# Antibody replacements against a GntR-type helix-turn-helix domain

The starting design is an antibody Fv modelled against an HTH gntR-type domain-containing protein. Its heavy-chain loops gather around one target helix and nearby strands, while the light chain rests on an adjoining loop.

Target: MVPTEGNTVPPRYRYEQIADDLAERIASGEFAPGSKLPSRRELIEHYGVTEPVIDRAMQILRIKGITETLPGVGVFVAE

Starting design: VH: EVQLQQSGAELVKPGASVKLSCKASGYTFTDYLMHWVKQRPGRGLEWIGRINPYLDKAKYNEKFKSKATLTVDKPSSTAYMQLSSLTSEDSAVYYCAREGDYIDDNFDYWGQGTTLTVSS VL: QAVVTQESALTTSPGETVTLTCRSSTGAVTTSNGVNWVQEKPDHLFTGLIGGTSNRLPGVPARFSGSLIGNKAALTITGAQTEDEAIYFCALYYSNLWVFGGGTKLTVL

In silico complex, binder last:
């Protein structure tokens, strides 16, 4: 993964940029607590990246407790 | 080369407690959930619980809530499971298993297992 | 409490296709059960094979596939090899609880 943003900030991997963007969209209220986030396929399309990049971004949100994964159901904003 | 190295076999008396360890290497320990699983001959596998090592927060199978306590030591990249009030029913092989990426890889890498024998 | 049931043992031959099944006592297995398949080889060597019902984990040979067949989850080995002789467990997710099946001993003669 190659850092793509910010001439004045340290290089960041694309999956980190996406995780930050999603966290900001959640914090802004675009996705309500307890609501389902867009599917993996929808996120791939939205950000224009590959599946591993989305998976890694979402893992960051998950492990930090920002989202919760229900196996076989989807990914939800944490309550 | 993800590796989960578990502590050695234990022989303990009924009523005692034991603390089993699972040392992770080859990945960032705090980025992945860790499961604990019990195996008894003829009884298959039983899920004990899982711990989020970033948040230091565990979830348990209700069956094991009074038996098992899951903890981590972040500096050593080690997960622990303490089993209390041991009985012969606790004699088993215990595994740690990593949960991988957020959707599909719920039990991707496993430790080699620790054999616990509870004997009078 | 949910019980997950697998065949106790199956025998196949090199080159044959074999299907292992995984049944839930609560009803039909669906994608919401997040089906996982794991392989145990001697001595206590566990390896994840399939997650999310049908998604092969990295490094797993293409001959392994997961699916839903009727009311059960299935692990299919297309063109079994002698090294596939092992015990295979499925795991099903039920509202914050993983339940494993009893395991299927696959013999490859």
């Amino acid at each position: 993964m190659v850092p793509t943003e910010g001439n004045t900030v340290p290089p960041r991997y694309r999956y980190e940029q996406i995780a930050d963007d999603l966290a900001e969209r959640i914090a802004s209220g675009e996705f309500a607590p307890g609501s389902k986030l867009p599917s993996r396929r929808e996120l791939i399309e939205h950000y224009g990246v590959t599946e591993p990049v989305i998976d890694r971004a979402m893992q960051i949100l998950r492990i930090k407790g920002i989202t919760e994964t229900l196996p076989g159901v989807g990914v939800f904003v944490a309550e | 080369e993800v590796q989960l190295q578990q502590s050695g076999a234990e022989l303990v008396k009924p009523g005692a407690s034991v603390k089993l360890s699972c040392k992770a290497s080859g990945y960032t320990f705090t980025d992945y959930l860790m499961h604990w699983v019990k195996q008894r001959p003829g009884r298959g596998l039983e899920w004990i619980g899982r711990i989020n090592p970033y948040l230091d927060k565990a979830k348990y199978n209700e069956k094991f809530k009074s038996k098992a306590t899951l903890t981590v030591d972040k500096p050593s990249s080690t997960a622990y499971m303490q089993l209390s009030s041991l009985t012969s029913e606790d004699s088993a092989v215990y595994y740690c298993a990593r949960e991988g990426d957020y959707i599909d890889d719920n039990f991707d890498y496993w430790g080699q297992g620790t054999t616990l024998t509870v004997s009078s | 409490q949910a019980v997950v049931t697998q065949e106790s043992a199956l025998t196949t031959s090199p080159g044959e296709t074999v299907t292992l099944t995984c049944r839930s006592s609560t009803g039909a297995v669906t994608t919401s059960n997040g089906v996982n398949w794991v392989q145990e080889k001697p001595d206590h060597l566990f390896t994840g094979l399939i997650g999310g019902t049908s998604n092969r984990l990295p490094g797993v040979p293409a001959r392994f596939s997961g699916s839903l067949i009727g009311n059960k989850a299935a692990l299919t080995i297309t063109g079994a090899q002698t090294e596939d002789e092992a015990i295979y467990f499925c795991a099903l997710y039920y509202s914050n609880l993983w339940v494993f099946g009893g395991g299927t001993k696959l013999t490859v003669l």

Binder residues carry H: (heavy) or L: (light), target residues have no prefix, and numbering is sequential along each chain. Acidic binder residues pair with R40, R56 and R62, and hydrophobic ones cover I63 and P71.

Every structure and binding verdict here comes from computation rather than measurement. Each candidate is made from, and compared with, the best design so far, called the template.

## 1. H:Y32F

H:Y32 only grazes R56, Q59 and I63. What happens without its hydroxyl?

Result: Predicted binding is about the same, so the template stays. H:F32 still grazes Q59 and I63, suggesting that the hydroxyl adds little. Elsewhere, H:I103 shifts from R40 to T69, and H:Y102 picks up R40.

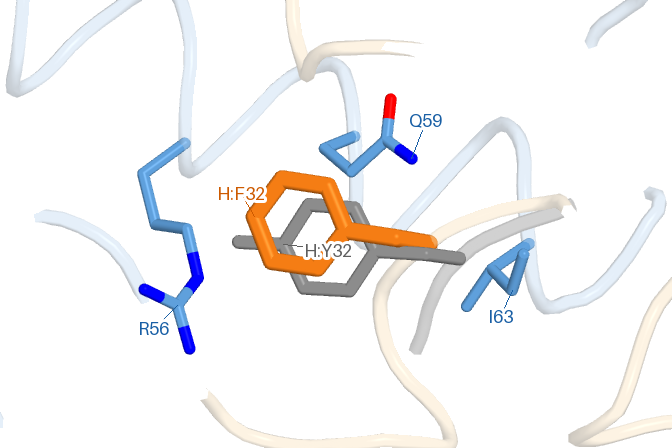
H:Y32F is shown with R56, Q59 and I63, the old side chain in gray, the new in orange and target residues in blue. Throughout, dashed lines are the polar contacts of just the one model drawn; the text counts only contacts that most of the models share.

## 2. H:E99D

H:E99 forms a salt bridge with R62. How does a shorter acid fare?

Result: The candidate is predicted to bind about as well and is not adopted. The bridge survives, so charge probably matters more than length. H:D101 gains a backbone hydrogen bond with R62, and H:D104 bonds to the backbone of G72.

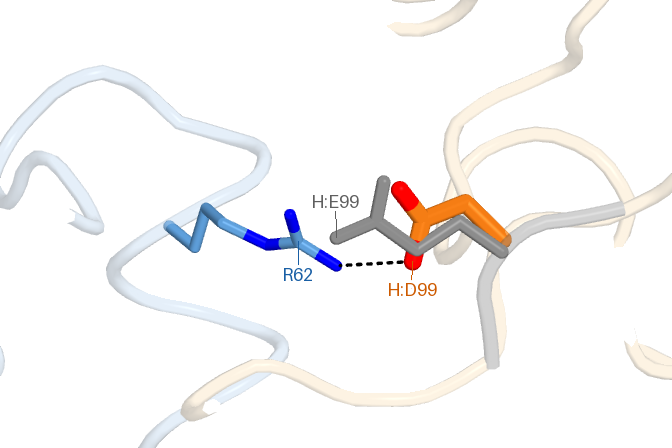
H:E99D is shown with R62.

## 3. H:E99W

What if that acidic partner of R62 becomes tryptophan?

Result: This candidate is predicted to bind far worse, and no reliable pose emerges. Lost charge, added bulk or both may be responsible.

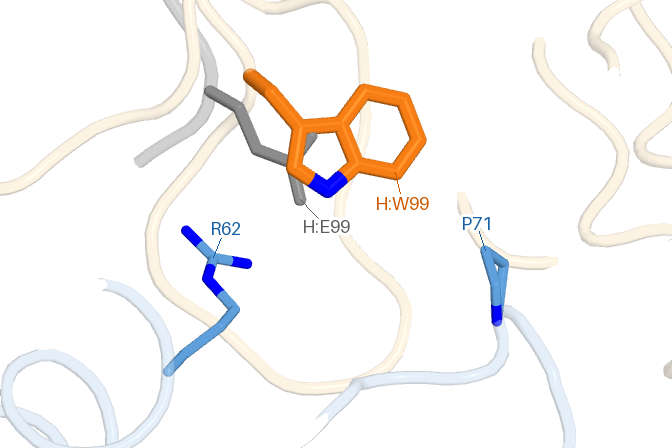
H:E99W appears with R62 and P71.

## 4. H:L55W

In CDR-H2, H:L55 lies against K64. What does a broader hydrophobic side chain do there?

Result: The Fv is predicted to bind far more weakly and cannot be placed with confidence. The indole may be too large for the space beside K64.

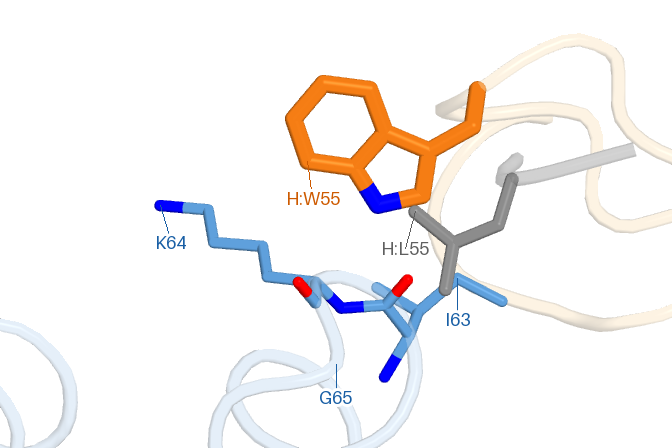
H:L55W appears with I63, K64 and G65.

## 5. H:N52W

H:N52 rests on I63 and hydrogen-bonds to its backbone. How does tryptophan compare?

Result: Predicted binding is much worse, with an uncertain pose. Tryptophan probably cannot reproduce asparagine's close polar fit against the end of the helix.

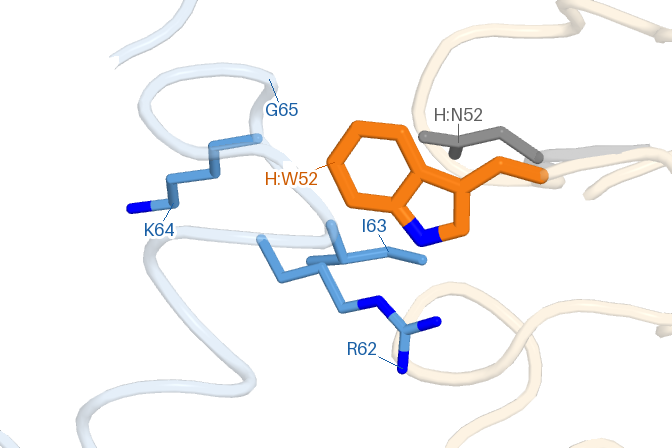
H:N52W is laid onto the template's pose, with R62, I63, K64 and G65.

## 6. H:Y32W

H:Y32 sits at the fringe of R56, Q59 and I63. Does a larger ring change anything?

Result: Predicted binding is essentially unchanged, and tyrosine stays. H:W32 settles against Q59, but this position seems indifferent to which aromatic ring it carries.

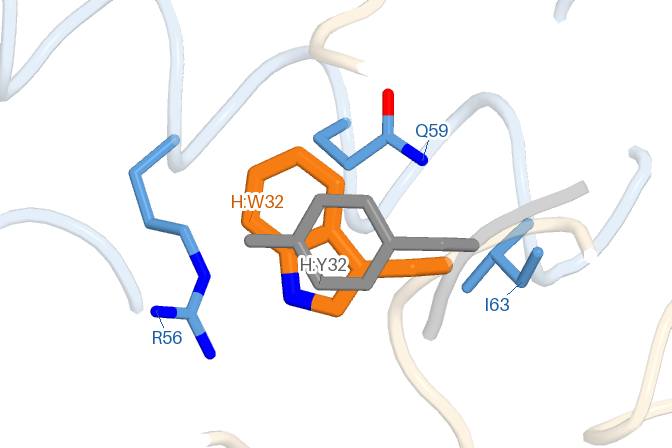
H:Y32W is shown with R56, Q59 and I63.

## 7. H:G100H

In CDR-H3, H:G100 makes only faint contact with Q59 and R62. What follows from giving it a side chain?

Result: With histidine, the Fv is predicted to bind far worse and has no dependable pose. The loop may need glycine's backbone freedom or compactness.

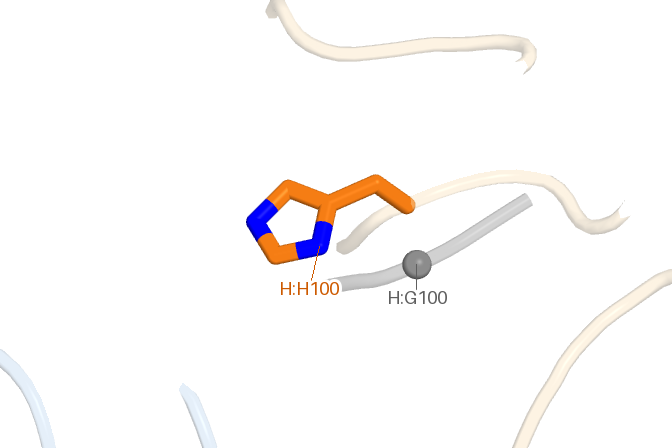
H:G100H is shown with no target residue near enough to draw.

## 8. H:Y102R

H:Y102 lies against D55, M58 and V75 and makes backbone hydrogen bonds with Q59, R62 and T69. How does arginine fare near the acidic D55?

Result: The candidate is predicted to bind more weakly. Of those contacts, H:R102 keeps only the packing against D55. R56 gains a hydrogen bond with H:Y32 and a salt bridge with H:D101, which apparently cannot repay the loss of tyrosine's broad fit.

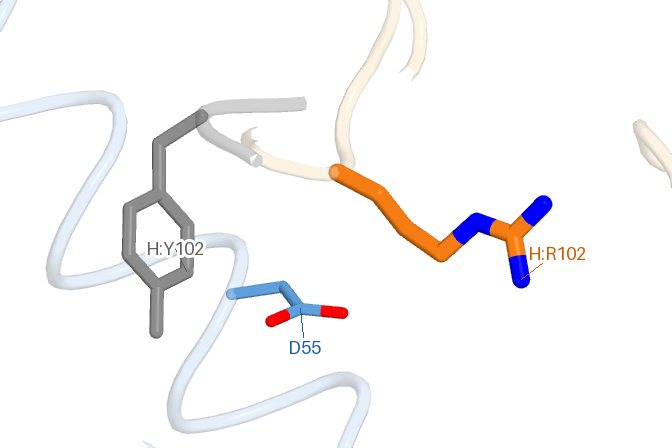
H:Y102R is shown with D55, the old binder laid onto the new pose.

## 9. H:G100Y

What does tyrosine do in place of H:G100, the glycine skimming Q59 and R62?

Result: It is predicted to bind worse, though the drop is smaller than with histidine. H:Y100 merely brushes D55 and Q59. Both replacements may disturb the loop's shape, but size alone does not explain their order.

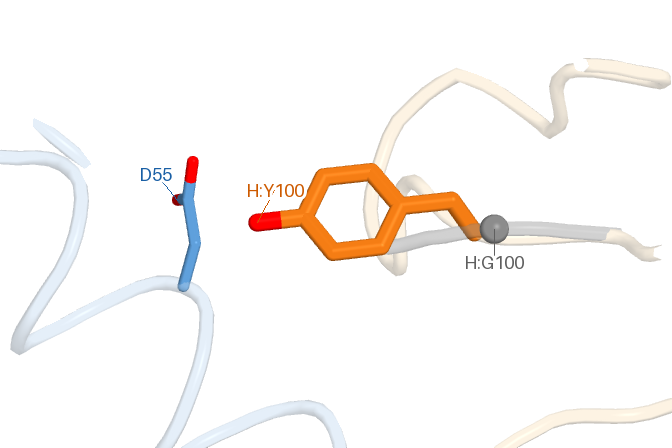
H:G100Y is shown with D55.

## 10. H:L33F

In CDR-H1, H:L33 presses against I63. What happens when it becomes aromatic?

Result: The candidate is predicted to bind more tightly and becomes the template. H:F33 covers R62 as well as I63. A flat ring plausibly suits both the isoleucine and arginine's long side chain.

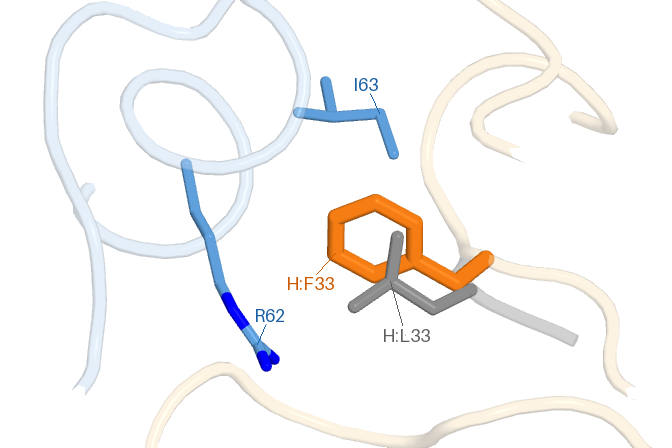
H:L33F appears with R62 and I63.

## 11. L:G34S

In CDR-L1, L:G34 scarcely reaches P71. What difference does serine make?

Result: Predicted binding is better, and the replacement joins H:L33F in the template. L:S34 sits against P71, probably filling a small gap. H:D31 also gains packing against R56.

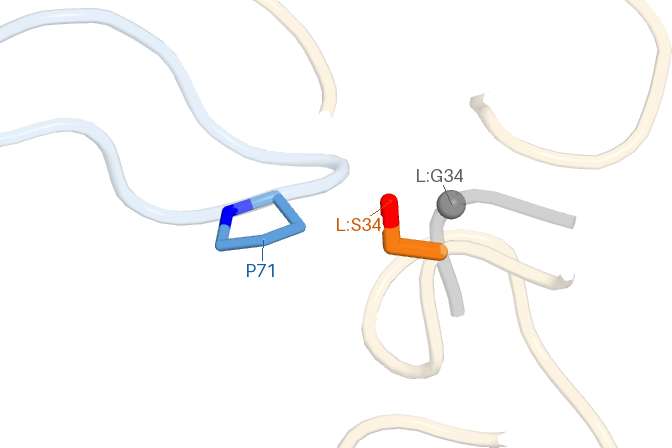
L:G34S appears with P71.

## 12. H:Y54V/H:Y102R

H:Y54 covers I63 and K64. H:Y102 now lies against D55, M58, Q59 and V75, with backbone hydrogen bonds to Q59 and T69. What if they become valine and arginine, respectively?

Result: The pair is predicted to bind far worse, without a trustworthy pose. Removing two aromatic surfaces is a likely cause. H:Y102R was unfavorable alone on an earlier template, but the share due to H:Y54V is unknown.

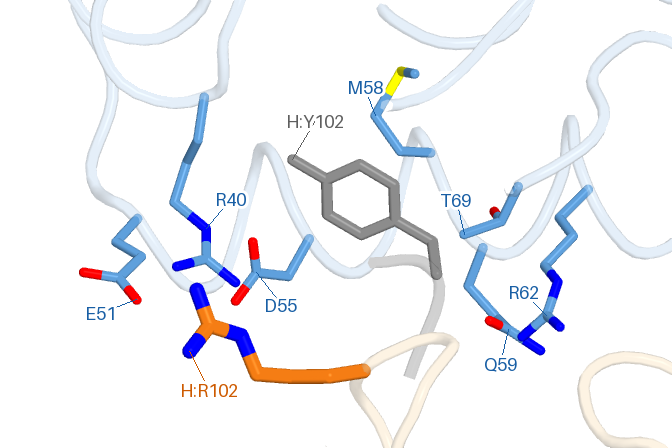
H:Y102R is laid onto the template's pose, with target residues including D55, M58, Q59 and T69.

## 13. H:N52S

H:N52 touches I63 and bonds to its backbone. How does a smaller polar residue compare?

Result: The serine candidate is predicted to bind much more weakly, although H:S52 keeps both interactions. H:P53 gains contact with I63, while packing is lost between H:D31 and R56 and between H:I103 and R40. These contacts do not clearly explain so large a drop.

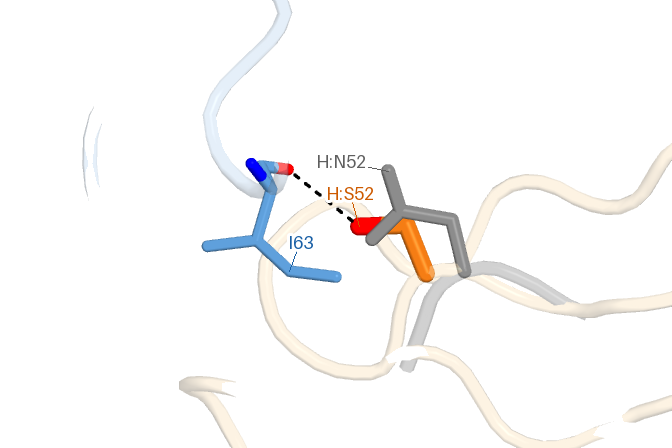
H:N52S is shown with I63.

## 14. H:D31S/H:E99Y

H:D31 rests on R56, forms a salt bridge with it and makes a backbone hydrogen bond to Q59, while H:E99 pairs with R62. What happens when both become neutral?

Result: Predicted binding is far worse, and the pose is unresolved. Losing two salt bridges is a plausible cause, though neither replacement is tested alone.

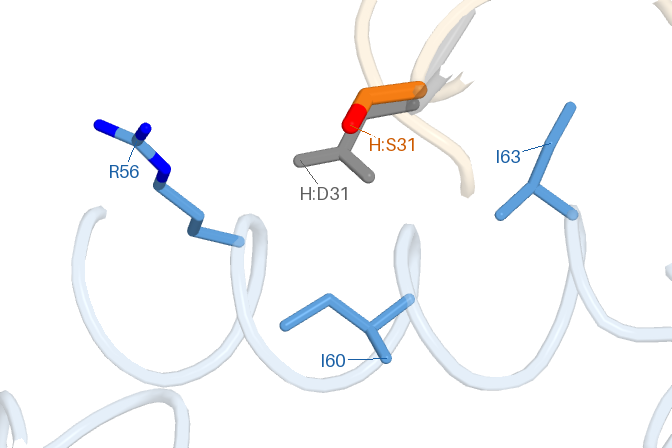
H:D31S is shown with R56, I60 and I63.

## 15. H:T28Q/H:D105L

H:T28 grazes R56, and H:D105 in CDR-H3 forms a salt bridge with R62. What do glutamine and leucine do in their places?

Result: This candidate is predicted to bind far more tightly and becomes the template. H:Q28 still only grazes R56, H:L105 lies against T69 and P71, and H:Y102 loses its backbone hydrogen bond to Q59. New hydrophobic contact may outweigh the lost bridge, since H:E99 still pairs with R62, but the two replacements' contributions cannot be separated.

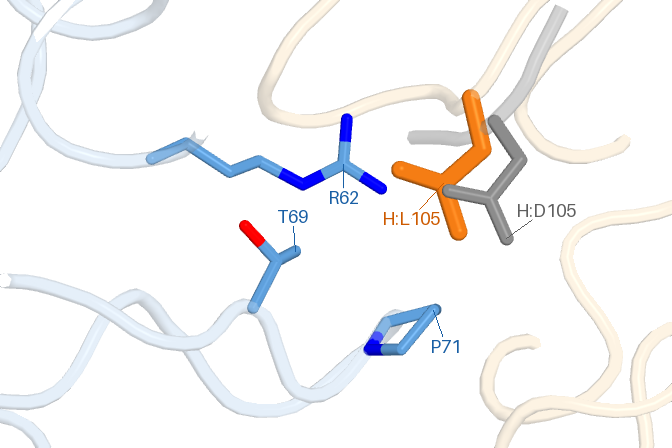
H:D105L is shown with R62, T69 and P71.

## What does this target want from a binder?

The best design overall carries H:T28Q/H:L33F/H:D105L/L:G34S. It is predicted to bind far better than the start, with a confidently modelled interface.

Final design: VH: EVQLQQSGAELVKPGASVKLSCKASGYQFTDYFMHWVKQRPGRGLEWIGRINPYLDKAKYNEKFKSKATLTVDKPSSTAYMQLSSLTSEDSAVYYCAREGDYIDLNFDYWGQGTTLTVSS VL: QAVVTQESALTTSPGETVTLTCRSSTGAVTTSNSVNWVQEKPDHLFTGLIGGTSNRLPGVPARFSGSLIGNKAALTITGAQTEDEAIYFCALYYSNLWVFGGGTKLTVL

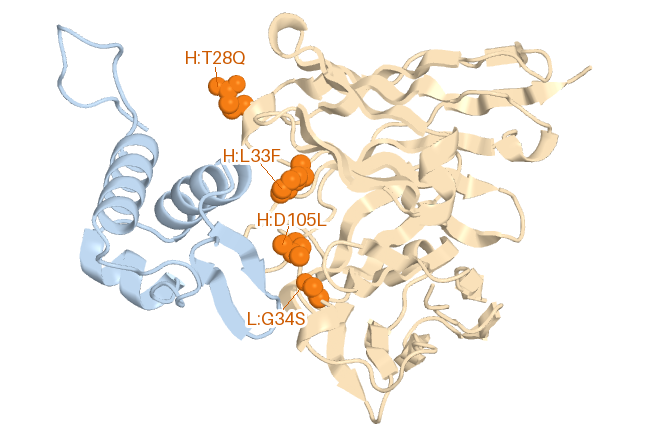
The whole final complex shows the target in pale blue, the binder in pale orange and side chains that differ from the start as orange spheres.

Along the helix, the predictions favor an acid at H:99 for R62, phenylalanine at H:33 over R62 and I63, and asparagine at H:52 for the backbone of I63. They favor tyrosine at H:102 across D55, M58 and V75. The best design also keeps H:D31 paired with R56 and H:Y54 over I63 and K64, though neither is varied alone.

Around P71, the predictions favor added packing: serine at L:34 alongside the retained L:Y93, and leucine at H:105, tested only together with H:Q28.

H:32 accepts all three aromatics tried. The predictions argue against tryptophan at H:52, H:55 or H:99, serine at H:52, arginine at H:102, and rings in place of H:G100.